# Antibody Fv variants against ClpS

The target is the ATP-dependent Clp protease adaptor protein ClpS from Chitinophaga.

Target sequence: MDKMYNVHISGYREGKLPFVSLVKLLLKYKNMSLEDARATVDKVWARKPIAVEFTDLNTATEFSKSADEAGLNCIVNEQP

Starting Fv, numbered sequentially along each chain: VH: QVQLLESGAELARPGASVKLSCKASGYTFTDTPMQWVRQRPGQGLEWIGAIYPENGVTRYSQKFKGKATLTADTSSSTASMQLSSLASEDSAVYYCARSYGIWDYWGQGTSVTVSS VL: DIQMTQSPSSLSASLGGKVTITCKANQDVFSMLAWYQHKPGKGPRLLIYYASRLYSGISSRFSGSGSGRDYSFSISNLEPEDAATYYCLQDVDGTETFGGGTKLEIK

This is the structural model for those sequences.
């Protein structure tokens, strides 16, 4: 099994409106429907932590950097 | 099949409170936001607020802060809205809608009539 | 707050014709905009989401377009069942706002 990486999104910073940006990022980096992307973002809206999985560290880092720039609090970890 | 069954019509006096319910079936209630909307006679649709049922996090339209209180009971898959300090302006039809990324299913509406 | 200006407030059109309804926001809503049909005694029905995507089971006579602050919705080949009130909804940032509505009558 190849290594897996999580981008953990634990919240968003005050004064930021990251929800549209996160939908766009999920559509760009994950093969998910708009409905599923919006439902995932609703969890962030509700202040629930989420994790987004990747098989490549560089891709996870790109996603995490873009999400952070949008105002999301993100950490990239390798899955155990 | 997703279904949202709203409670029956309410008749109330000014100053009273009412609690409207919306029972959900056919989907995962707990992690799907429930929206509330009203329509006053002769007026358009107005967003009231939303609740995330799993943890009870809410957001309200500025207009409805202090007027509406949203709750959810995950064991019965029921979202509720309490309207307090009722006035004639609160006479309306009230809708619930689920938002699984988009607002795709709506209840039929509950009529609230406030009369003195 | 984001405000939606929907135009026109009412219109009348002939069977088989085409109508166009617009919504303009006072700030960018990033295509997070939907169009609903509402008939008395029923809950609203979703027609178009994300500005231009046709909802499942909805006739392709309905269409939407636009970006930024300016959005349009059209119904082609009008049928008697299209008589209804139509609303746009923006749902950016969790403070959702409906347009004022457009009442469509079919002559």
């Amino acid at each position: 099994m190849d290594k897996m990486y999580n981008v953990h999104i634990s919240g968003y910073r005050e004064g930021k409106l990251p929800f549209v940006s996160l939908v766009k990022l999920l559509l760009k980096y994950k093969n998910m429907s708009l409905e599923d992307a919006r439902a995932t973002v609703d969890k962030v809206w509700a202040r629930k932590p989420i994790a987004v999985e990747f098989t490549d560290l560089n891709t996870a880092t790109e996603f995490s950097k873009s999400a952070d720039e949008a105002g999301l609090n993100c950490i990239v970890n390798e899955q155990p | 099949q997703v279904q949202l069954l709203e409670s029956g019509a309410e008749l109330a006096r000014p100053g009273a409170s009412v609690k409207l319910s919306c029972k959900a079936s056919g989907y995962t209630f707990t992690d799907t936001p429930m929206q509330w909307v009203r329509q006053r006679p002769g007026q358009g649709l107005e967003w009231i607020g939303a609740i995330y049922p799993e943890n009870g996090v809410t957001r309200y339209s500025q207009k409805f802060k202090g007027k509406a209180t949203l709750t959810a009971d995950t064991s019965s898959s029921t979202a509720s809205m309490q309207l307090s300090s009722l006035a004639s302006e609160d006479s309306a039809v009230y809708y619930c809608a689920r938002s699984y990324g988009i607002w795709d299913y709506w209840g039929q509406g509950t009529s609230v009539t406030v009369s003195s | 707050d984001i405000q939606m200006t929907q135009s026109p407030s009412s219109l009348s059109a002939s069977l088989g014709g085409k109508v166009t309804i617009t919504c303009k926001a006072n700030q960018d809503v990033f295509s997070m905009l939907a169009w609903y049909q509402h008939k008395p005694g029923k809950g609203p029905r979703l027609l178009i989401y994300y500005a231009s995507r046709l909802y499942s089971g909805i006739s392709s006579r309905f269409s939407g377009s636009g970006s930024g602050r300016d959005y349009s919705f059209s119904i082609s080949n009008l049928e008697p069942e299209d008589a209804a009130t139509y609303y746009c909804l923006q749902d950016v940032d969790g403070t959702e706002t409906f347009g004022g509505g457009t009442k469509l009558e079919i002559k």

Every structure and binding effect described here is predicted by computation rather than measured.

## 1. Heavy Ser99→Thr/Gly101→Ala

This CDR-H3 candidate leaves predicted affinity essentially unchanged. Thr99, like the serine, only grazes the target. Ala101 sits more closely against target Glu35 and Arg38 than the glycine does, and its backbone hydrogen-bonds to Arg38. However, heavy Ile102 and light Tyr49 lose their packing with Glu35, and light Met32 leaves Arg38, so gains and losses may cancel. The starting design remains the reference.

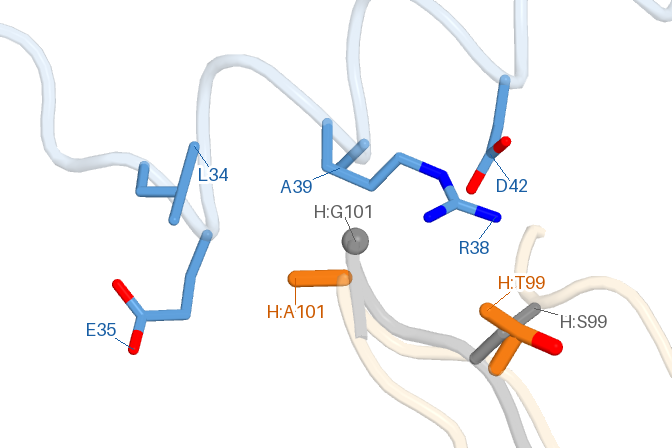
Heavy Ser99→Thr/Gly101→Ala beside target Glu35, Arg38 and Asp42, with old side chains gray, new ones orange and target residues blue. Only one of the repeated predictions is pictured each time, with dashes for its possible hydrogen bonds; only those that persist from model to model count as bonds in the text.

## 2. Heavy Tyr100→Asp/light Tyr50→Met

The modelled interaction gets weaker, and the pair is discarded. In the reference, heavy Tyr100 hydrogen-bonds to target Asp36 and rests on Ala39, while light Tyr50 in CDR-L2 covers target Leu34. The candidate cannot be placed reliably, so its contacts are unknown. An aspartate near target Glu35 and Asp36 could be repelled, but either mutation may be responsible.

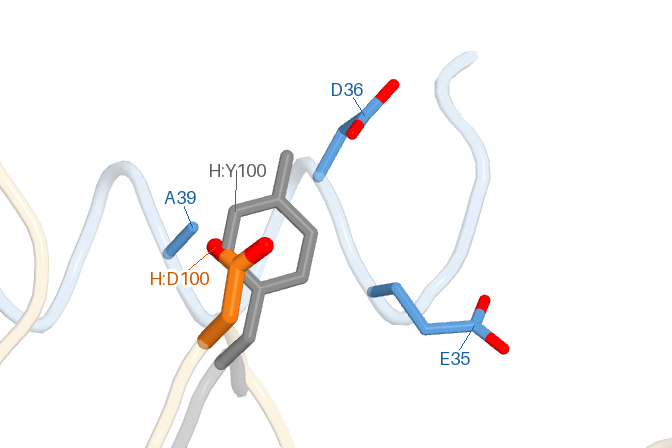
Heavy Tyr100→Asp near target Glu35, Asp36 and Ala39.

## 3. Light Met32→Tyr/Gly94→Ile

These mutations are predicted to stabilize the complex. In CDR-L1, Tyr32 keeps the methionine's contacts with target Val20 and Arg38 and also reaches Val23. In CDR-L3, Gly94 hardly meets target Trp45, whereas Ile94 nestles against both Trp45 and Phe19. Each larger side chain plausibly buries more hydrophobic helix surface, although their contributions are not separated. This candidate becomes the reference.

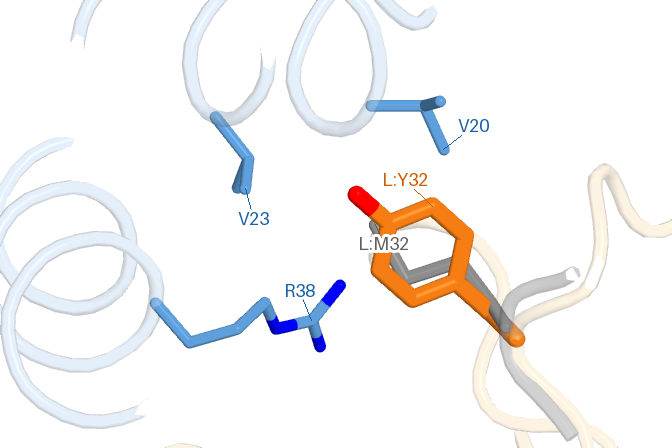
Light Met32→Tyr with target Val20, Val23 and Arg38.

## 4. Heavy Pro33→Val/Tyr100→Glu

Predicted affinity is lower with this pair. Val33 in CDR-H1 touches target Asp42 and Trp45, just as the proline does. Glu100 gives up the tyrosine's hydrogen bond to target Asp36 and only skims Glu35 and Ala39. Trading a well-seated ring for a negative charge beside acidic residues is the likelier cause. Neither mutation is kept.

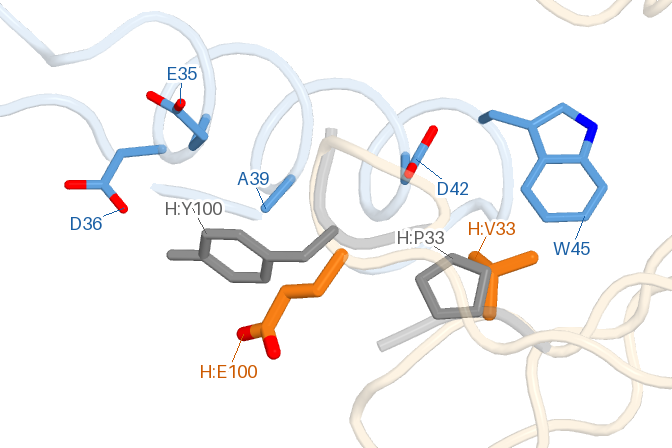
Heavy Pro33→Val/Tyr100→Glu with target Glu35, Asp36, Ala39, Asp42 and Trp45.

## 5. Heavy Thr30→Ala/Trp103→Lys

The modelled interaction gets stronger, and both mutations enter the reference. Neither position 30 in CDR-H1 nor position 103 in CDR-H3 contacts the target consistently, before or after mutation. The contacts therefore do not explain the gain.

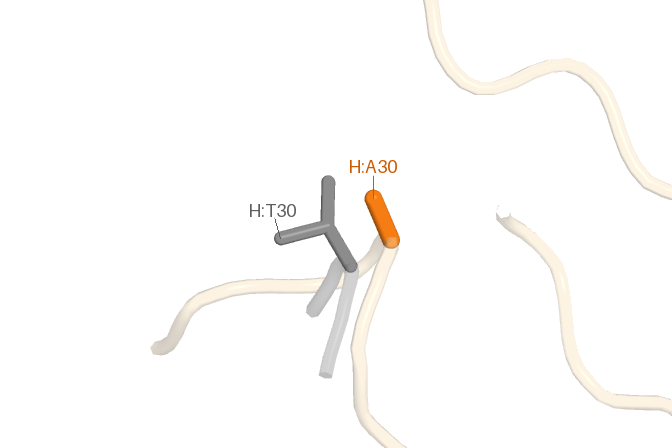
Heavy Thr30→Ala, with no target residue close enough to draw.

## 6. Heavy Pro33→Val/Arg59→Thr

Here predicted affinity is higher. Val33 contacts target Asp42 and Trp45, whereas the reference proline contacts only Asp42. In CDR-H2, Arg59 hydrogen-bonds to target Tyr12 and the Trp45 backbone, but lies near the positively charged target Arg47. Thr59 gives up those bonds and sheds the charge while still leaning on Trp45.

Heavy Val57 gains contact with Trp45 and heavy Glu54 with target Lys48, while heavy Ala50 loses Trp45 and light Tyr32 loses target Val23. Compact, uncharged side chains may fit better around the tryptophan. Both mutations are carried forward.

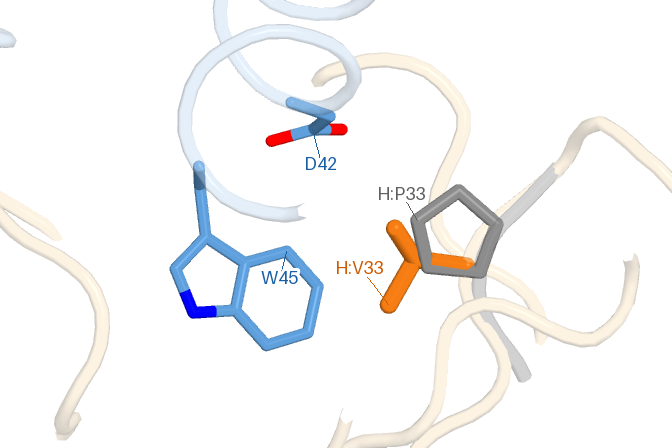
Heavy Pro33→Val beside target Asp42 and Trp45.

## 7. Heavy Thr59→Arg/light Asp91→Thr/Glu96→Leu

This combination is predicted to destabilize the complex. Heavy Arg59 touches target Trp45 without recovering its earlier hydrogen bonds. In CDR-L3, Thr91 keeps the backbone hydrogen bond to target Arg38 but loses the aspartate's salt bridge, and position 96 makes no lasting contact in either form.

Heavy Arg98 and Lys103 gain salt bridges to target Glu35, while heavy Tyr52, Glu54 and Tyr100 lose packing with target Lys43, Lys48 and Glu35, respectively. No single cause stands out, and the reference is retained.

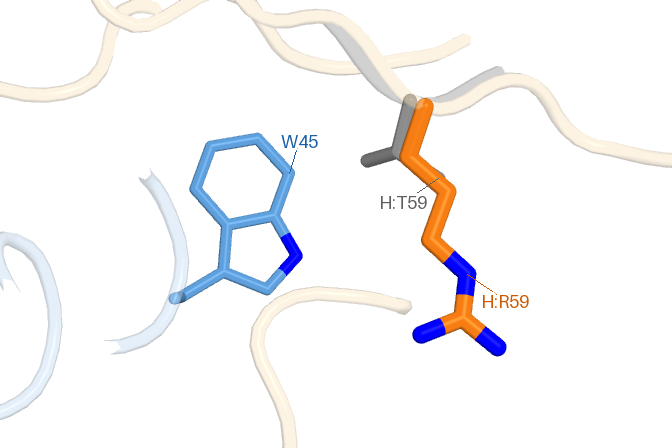
Heavy Thr59→Arg against target Trp45.

## 8. Heavy Thr59→Arg/light Arg53→Asn

The candidate has lower predicted affinity and is set aside. Heavy Arg59 again only lies against target Trp45. In CDR-L2, the shorter Asn53 loses most of the arginine's contact with target Leu34. Light Ile94 also loses Trp45, and heavy Glu54 fits less closely against target Lys48. Poorer coverage of either Leu34 or Trp45 could account for the result.

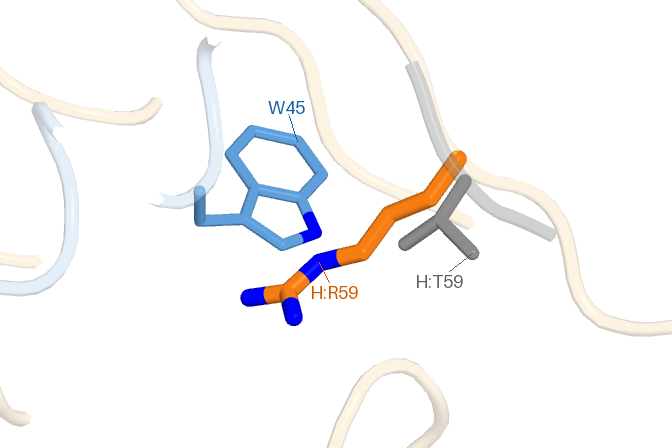
Heavy Thr59→Arg next to target Trp45.

## 9. Heavy Ser99→Ile/light Phe30→Val

With these mutations the modelled interaction gets much weaker. In the reference, heavy Ser99 just brushes target Asp42, and light Phe30 in CDR-L1 rests on target Val20. No dependable binding geometry emerges for the candidate. A bulky isoleucine may crowd the base of CDR-H3, but its effect cannot be separated from the valine's. The reference stands.

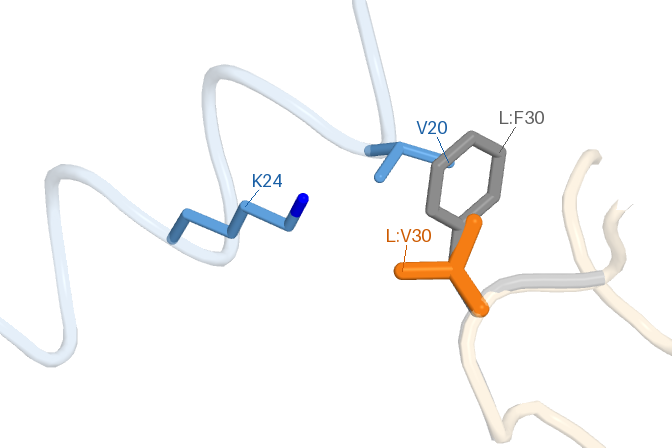
Light Phe30→Val near target Val20 and Lys24, with the candidate overlaid on the reference pose.

## 10. Heavy Thr32→His/Thr59→Arg/Tyr100→Gln

The three mutations together are predicted to destabilize the complex and are not adopted. Position 32 in CDR-H1 has no persistent target contact with either side chain. Arg59 regains its hydrogen bonds to target Tyr12 and the Trp45 backbone, along with its proximity to Arg47. Gln100 loses the hydrogen bond to target Asp36 and most of the tyrosine's contact with Glu35, Asp36 and Ala39. Because glutamine is neutral, the ring's fit may matter here as well as charge.

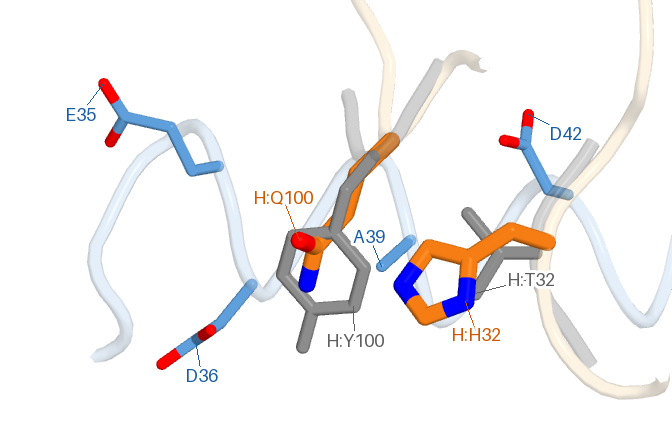
Heavy Thr32→His/Tyr100→Gln with target Glu35, Asp36, Ala39 and Asp42.

## 11. Heavy Tyr100→Ala/light Tyr49→Lys

Predicted affinity is again lower. Heavy Ala100 keeps only a glancing contact with target Glu35. In the light framework, Lys49 replaces the tyrosine's hydrogen bond to Glu35 with a salt bridge. Light Tyr32 gains target Val23 but loses Arg38, as does the heavy Gly101 backbone. The new charge pair apparently cannot offset the looser fit along this helix, and the reference is unchanged.

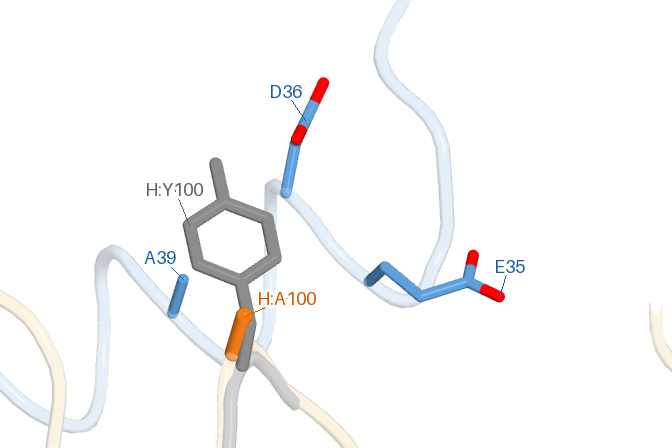
Heavy Tyr100→Ala near target Glu35, Asp36 and Ala39.

## 12. Heavy Thr59→Arg/Tyr100→Gln

This pair is predicted to destabilize the complex strongly and is dropped. Arg59 hydrogen-bonds to target Tyr12 and the Trp45 backbone, again close to Arg47. Gln100 loses the tyrosine's bond to target Asp36 and only grazes Ala39 and Asp42. Heavy Val57 and light Ile94 both lose Trp45, although heavy Ala50 gains it.

Candidate 10 differs only by heavy His32 and fares less poorly, though the histidine makes no steady contact that would explain this. Every return to Arg59 accompanies a predicted loss, whether or not its hydrogen bonds form.

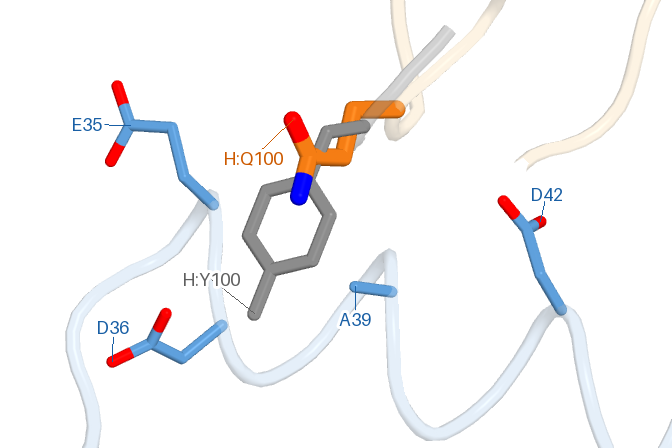
Heavy Tyr100→Gln with target Glu35, Asp36, Ala39 and Asp42.

## 13. Heavy Tyr52→Gln/Gly101→Asp

Predicted affinity is much lower, so the reference is kept. Tyr52 in CDR-H2 normally spans target Lys43, Ala46 and Lys48, and the Gly101 backbone hydrogen-bonds to target Arg38. The candidate's placement is too uncertain to read contacts from. Losing the broad ring could be costly, as could putting a carboxylate near target Glu35 at a position where alanine appears tolerated.

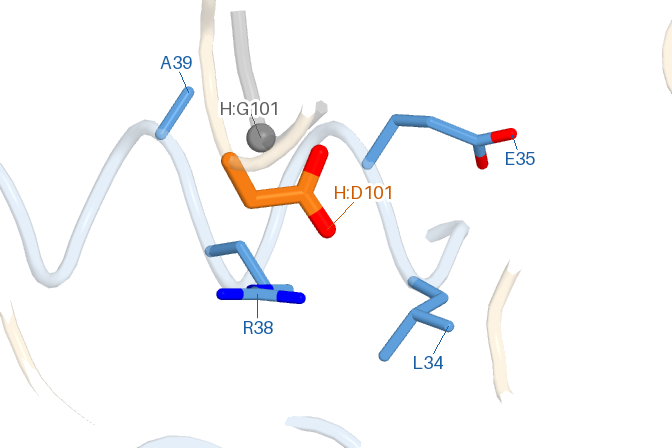
Heavy Gly101→Asp near target Leu34, Glu35, Arg38 and Ala39, with the candidate overlaid on the reference pose.

## 14. Heavy Glu54→Arg/light Asp93→Gln

The modelled interaction becomes far weaker, and the Fv adopts a different pose. In CDR-H2, Glu54 forms a salt bridge with target Lys48, whereas Arg54 finds no stable partner. In CDR-L3, Asp93 contacts target Leu17, while Gln93 only brushes Lys24. Reversing the charge opposite Lys48 is a plausible cause, though it is not tested alone. Neither mutation is retained.

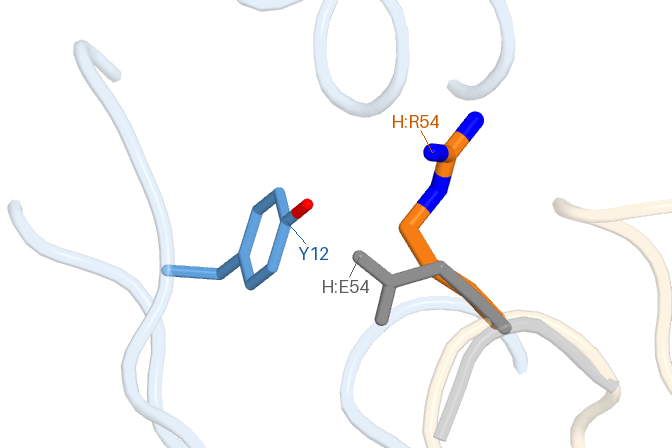
Heavy Glu54→Arg near target Tyr12, with the reference binder overlaid on the new pose.

## 15. Light Phe30→Val/Asp91→Thr/Thr95→Ala

This candidate has much higher predicted affinity and becomes the reference. The pose shifts, and Val30 lies against target Lys24 and Leu27, whereas the phenylalanine sits on Val20. Thr91 keeps the backbone hydrogen bond to target Arg38 without the salt bridge. Position 95 in CDR-L3 has no steady contact before or after.

Heavy Ala50 and Tyr52 now meet target Trp45, and heavy Thr59 hydrogen-bonds to it. Heavy Val33, Tyr52 and Glu54 lose packing with target Asp42, Lys43 and Lys48, respectively. Since Val30 and Thr91 each appear in earlier candidates that fare worse, the gain probably depends on the combination and the tighter enclosure of Trp45.

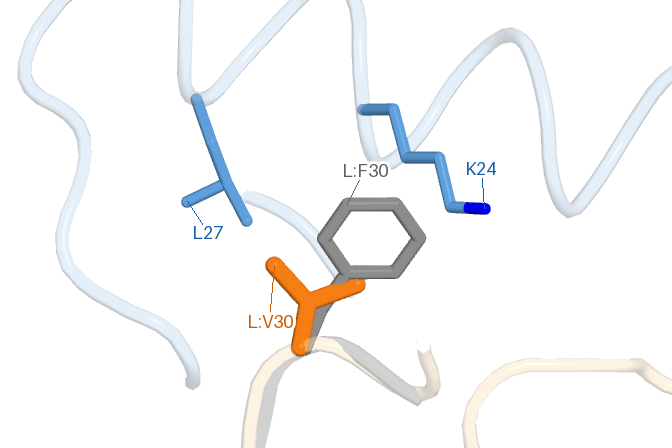
Light Phe30→Val with target Lys24 and Leu27, with the previous binder overlaid on the new pose.

## 16. Heavy Asn55→Tyr/light Ile94→Val

These mutations are predicted to destabilize the complex severely and are not kept. In the reference, heavy Asn55 in CDR-H2 hydrogen-bonds to the backbone of target Ala46, and light Ile94 contacts target Phe19 and Trp45. The candidate yields no trustworthy pose. Tyrosine may be too large to reproduce that bond, and valine may underfill the space by the two aromatic rings.

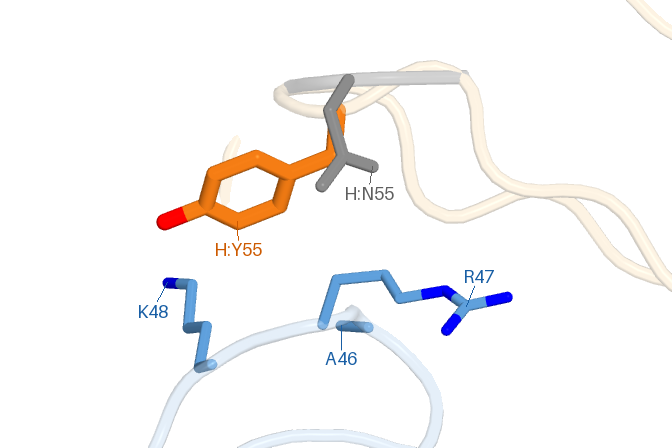
Heavy Asn55→Tyr near target Ala46, Arg47 and Lys48, with the candidate overlaid on the reference pose.

## The resulting design and what ClpS favors

Candidate 15 is the best overall, with a confidently modelled interface and much higher predicted affinity than the start. It carries heavy Thr30→Ala/Pro33→Val/Arg59→Thr/Trp103→Lys and light Phe30→Val/Met32→Tyr/Asp91→Thr/Gly94→Ile/Thr95→Ala.

Final sequence: VH: QVQLLESGAELARPGASVKLSCKASGYTFADTVMQWVRQRPGQGLEWIGAIYPENGVTTYSQKFKGKATLTADTSSSTASMQLSSLASEDSAVYYCARSYGIKDYWGQGTSVTVSS VL: DIQMTQSPSSLSASLGGKVTITCKANQDVVSYLAWYQHKPGKGPRLLIYYASRLYSGISSRFSGSGSGRDYSFSISNLEPEDAATYYCLQTVDIAETFGGGTKLEIK

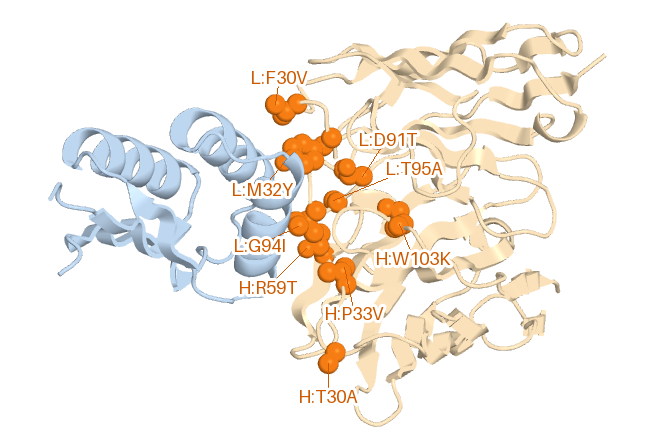
The final complex, with the target pale blue, the binder pale orange and side chains that differ from the start as orange spheres.

The predictions favor enclosing target Trp45 with uncharged side chains: compact ones at heavy 33, 50, 57 and 59, the ring of heavy Tyr52, and light Ile94, which also reaches target Phe19. On the helix carrying target Val20, Val23 and Leu27, they favor hydrophobic contact from light Val30, Tyr32 and Val92. Light Tyr32 and Tyr50 cover target Leu34.

Polar contacts border these patches. Heavy Glu54 pairs with target Lys48, and light Arg53 with target Glu35. Heavy Asn55 bonds to the target Ala46 backbone, while the backbones of light Asp28 and Thr91 bond to target Lys24 and Arg38. A salt bridge to Arg38 appears dispensable in this pose.

With the caveat that mutations are always tested together, the predictions argue against arginine at heavy 54 or 59, acidic residues at heavy 100 or 101, and added bulk at heavy 55. They also favor keeping heavy Tyr100: every candidate replacing it fares worse, although it is not among the contacts in the final pose.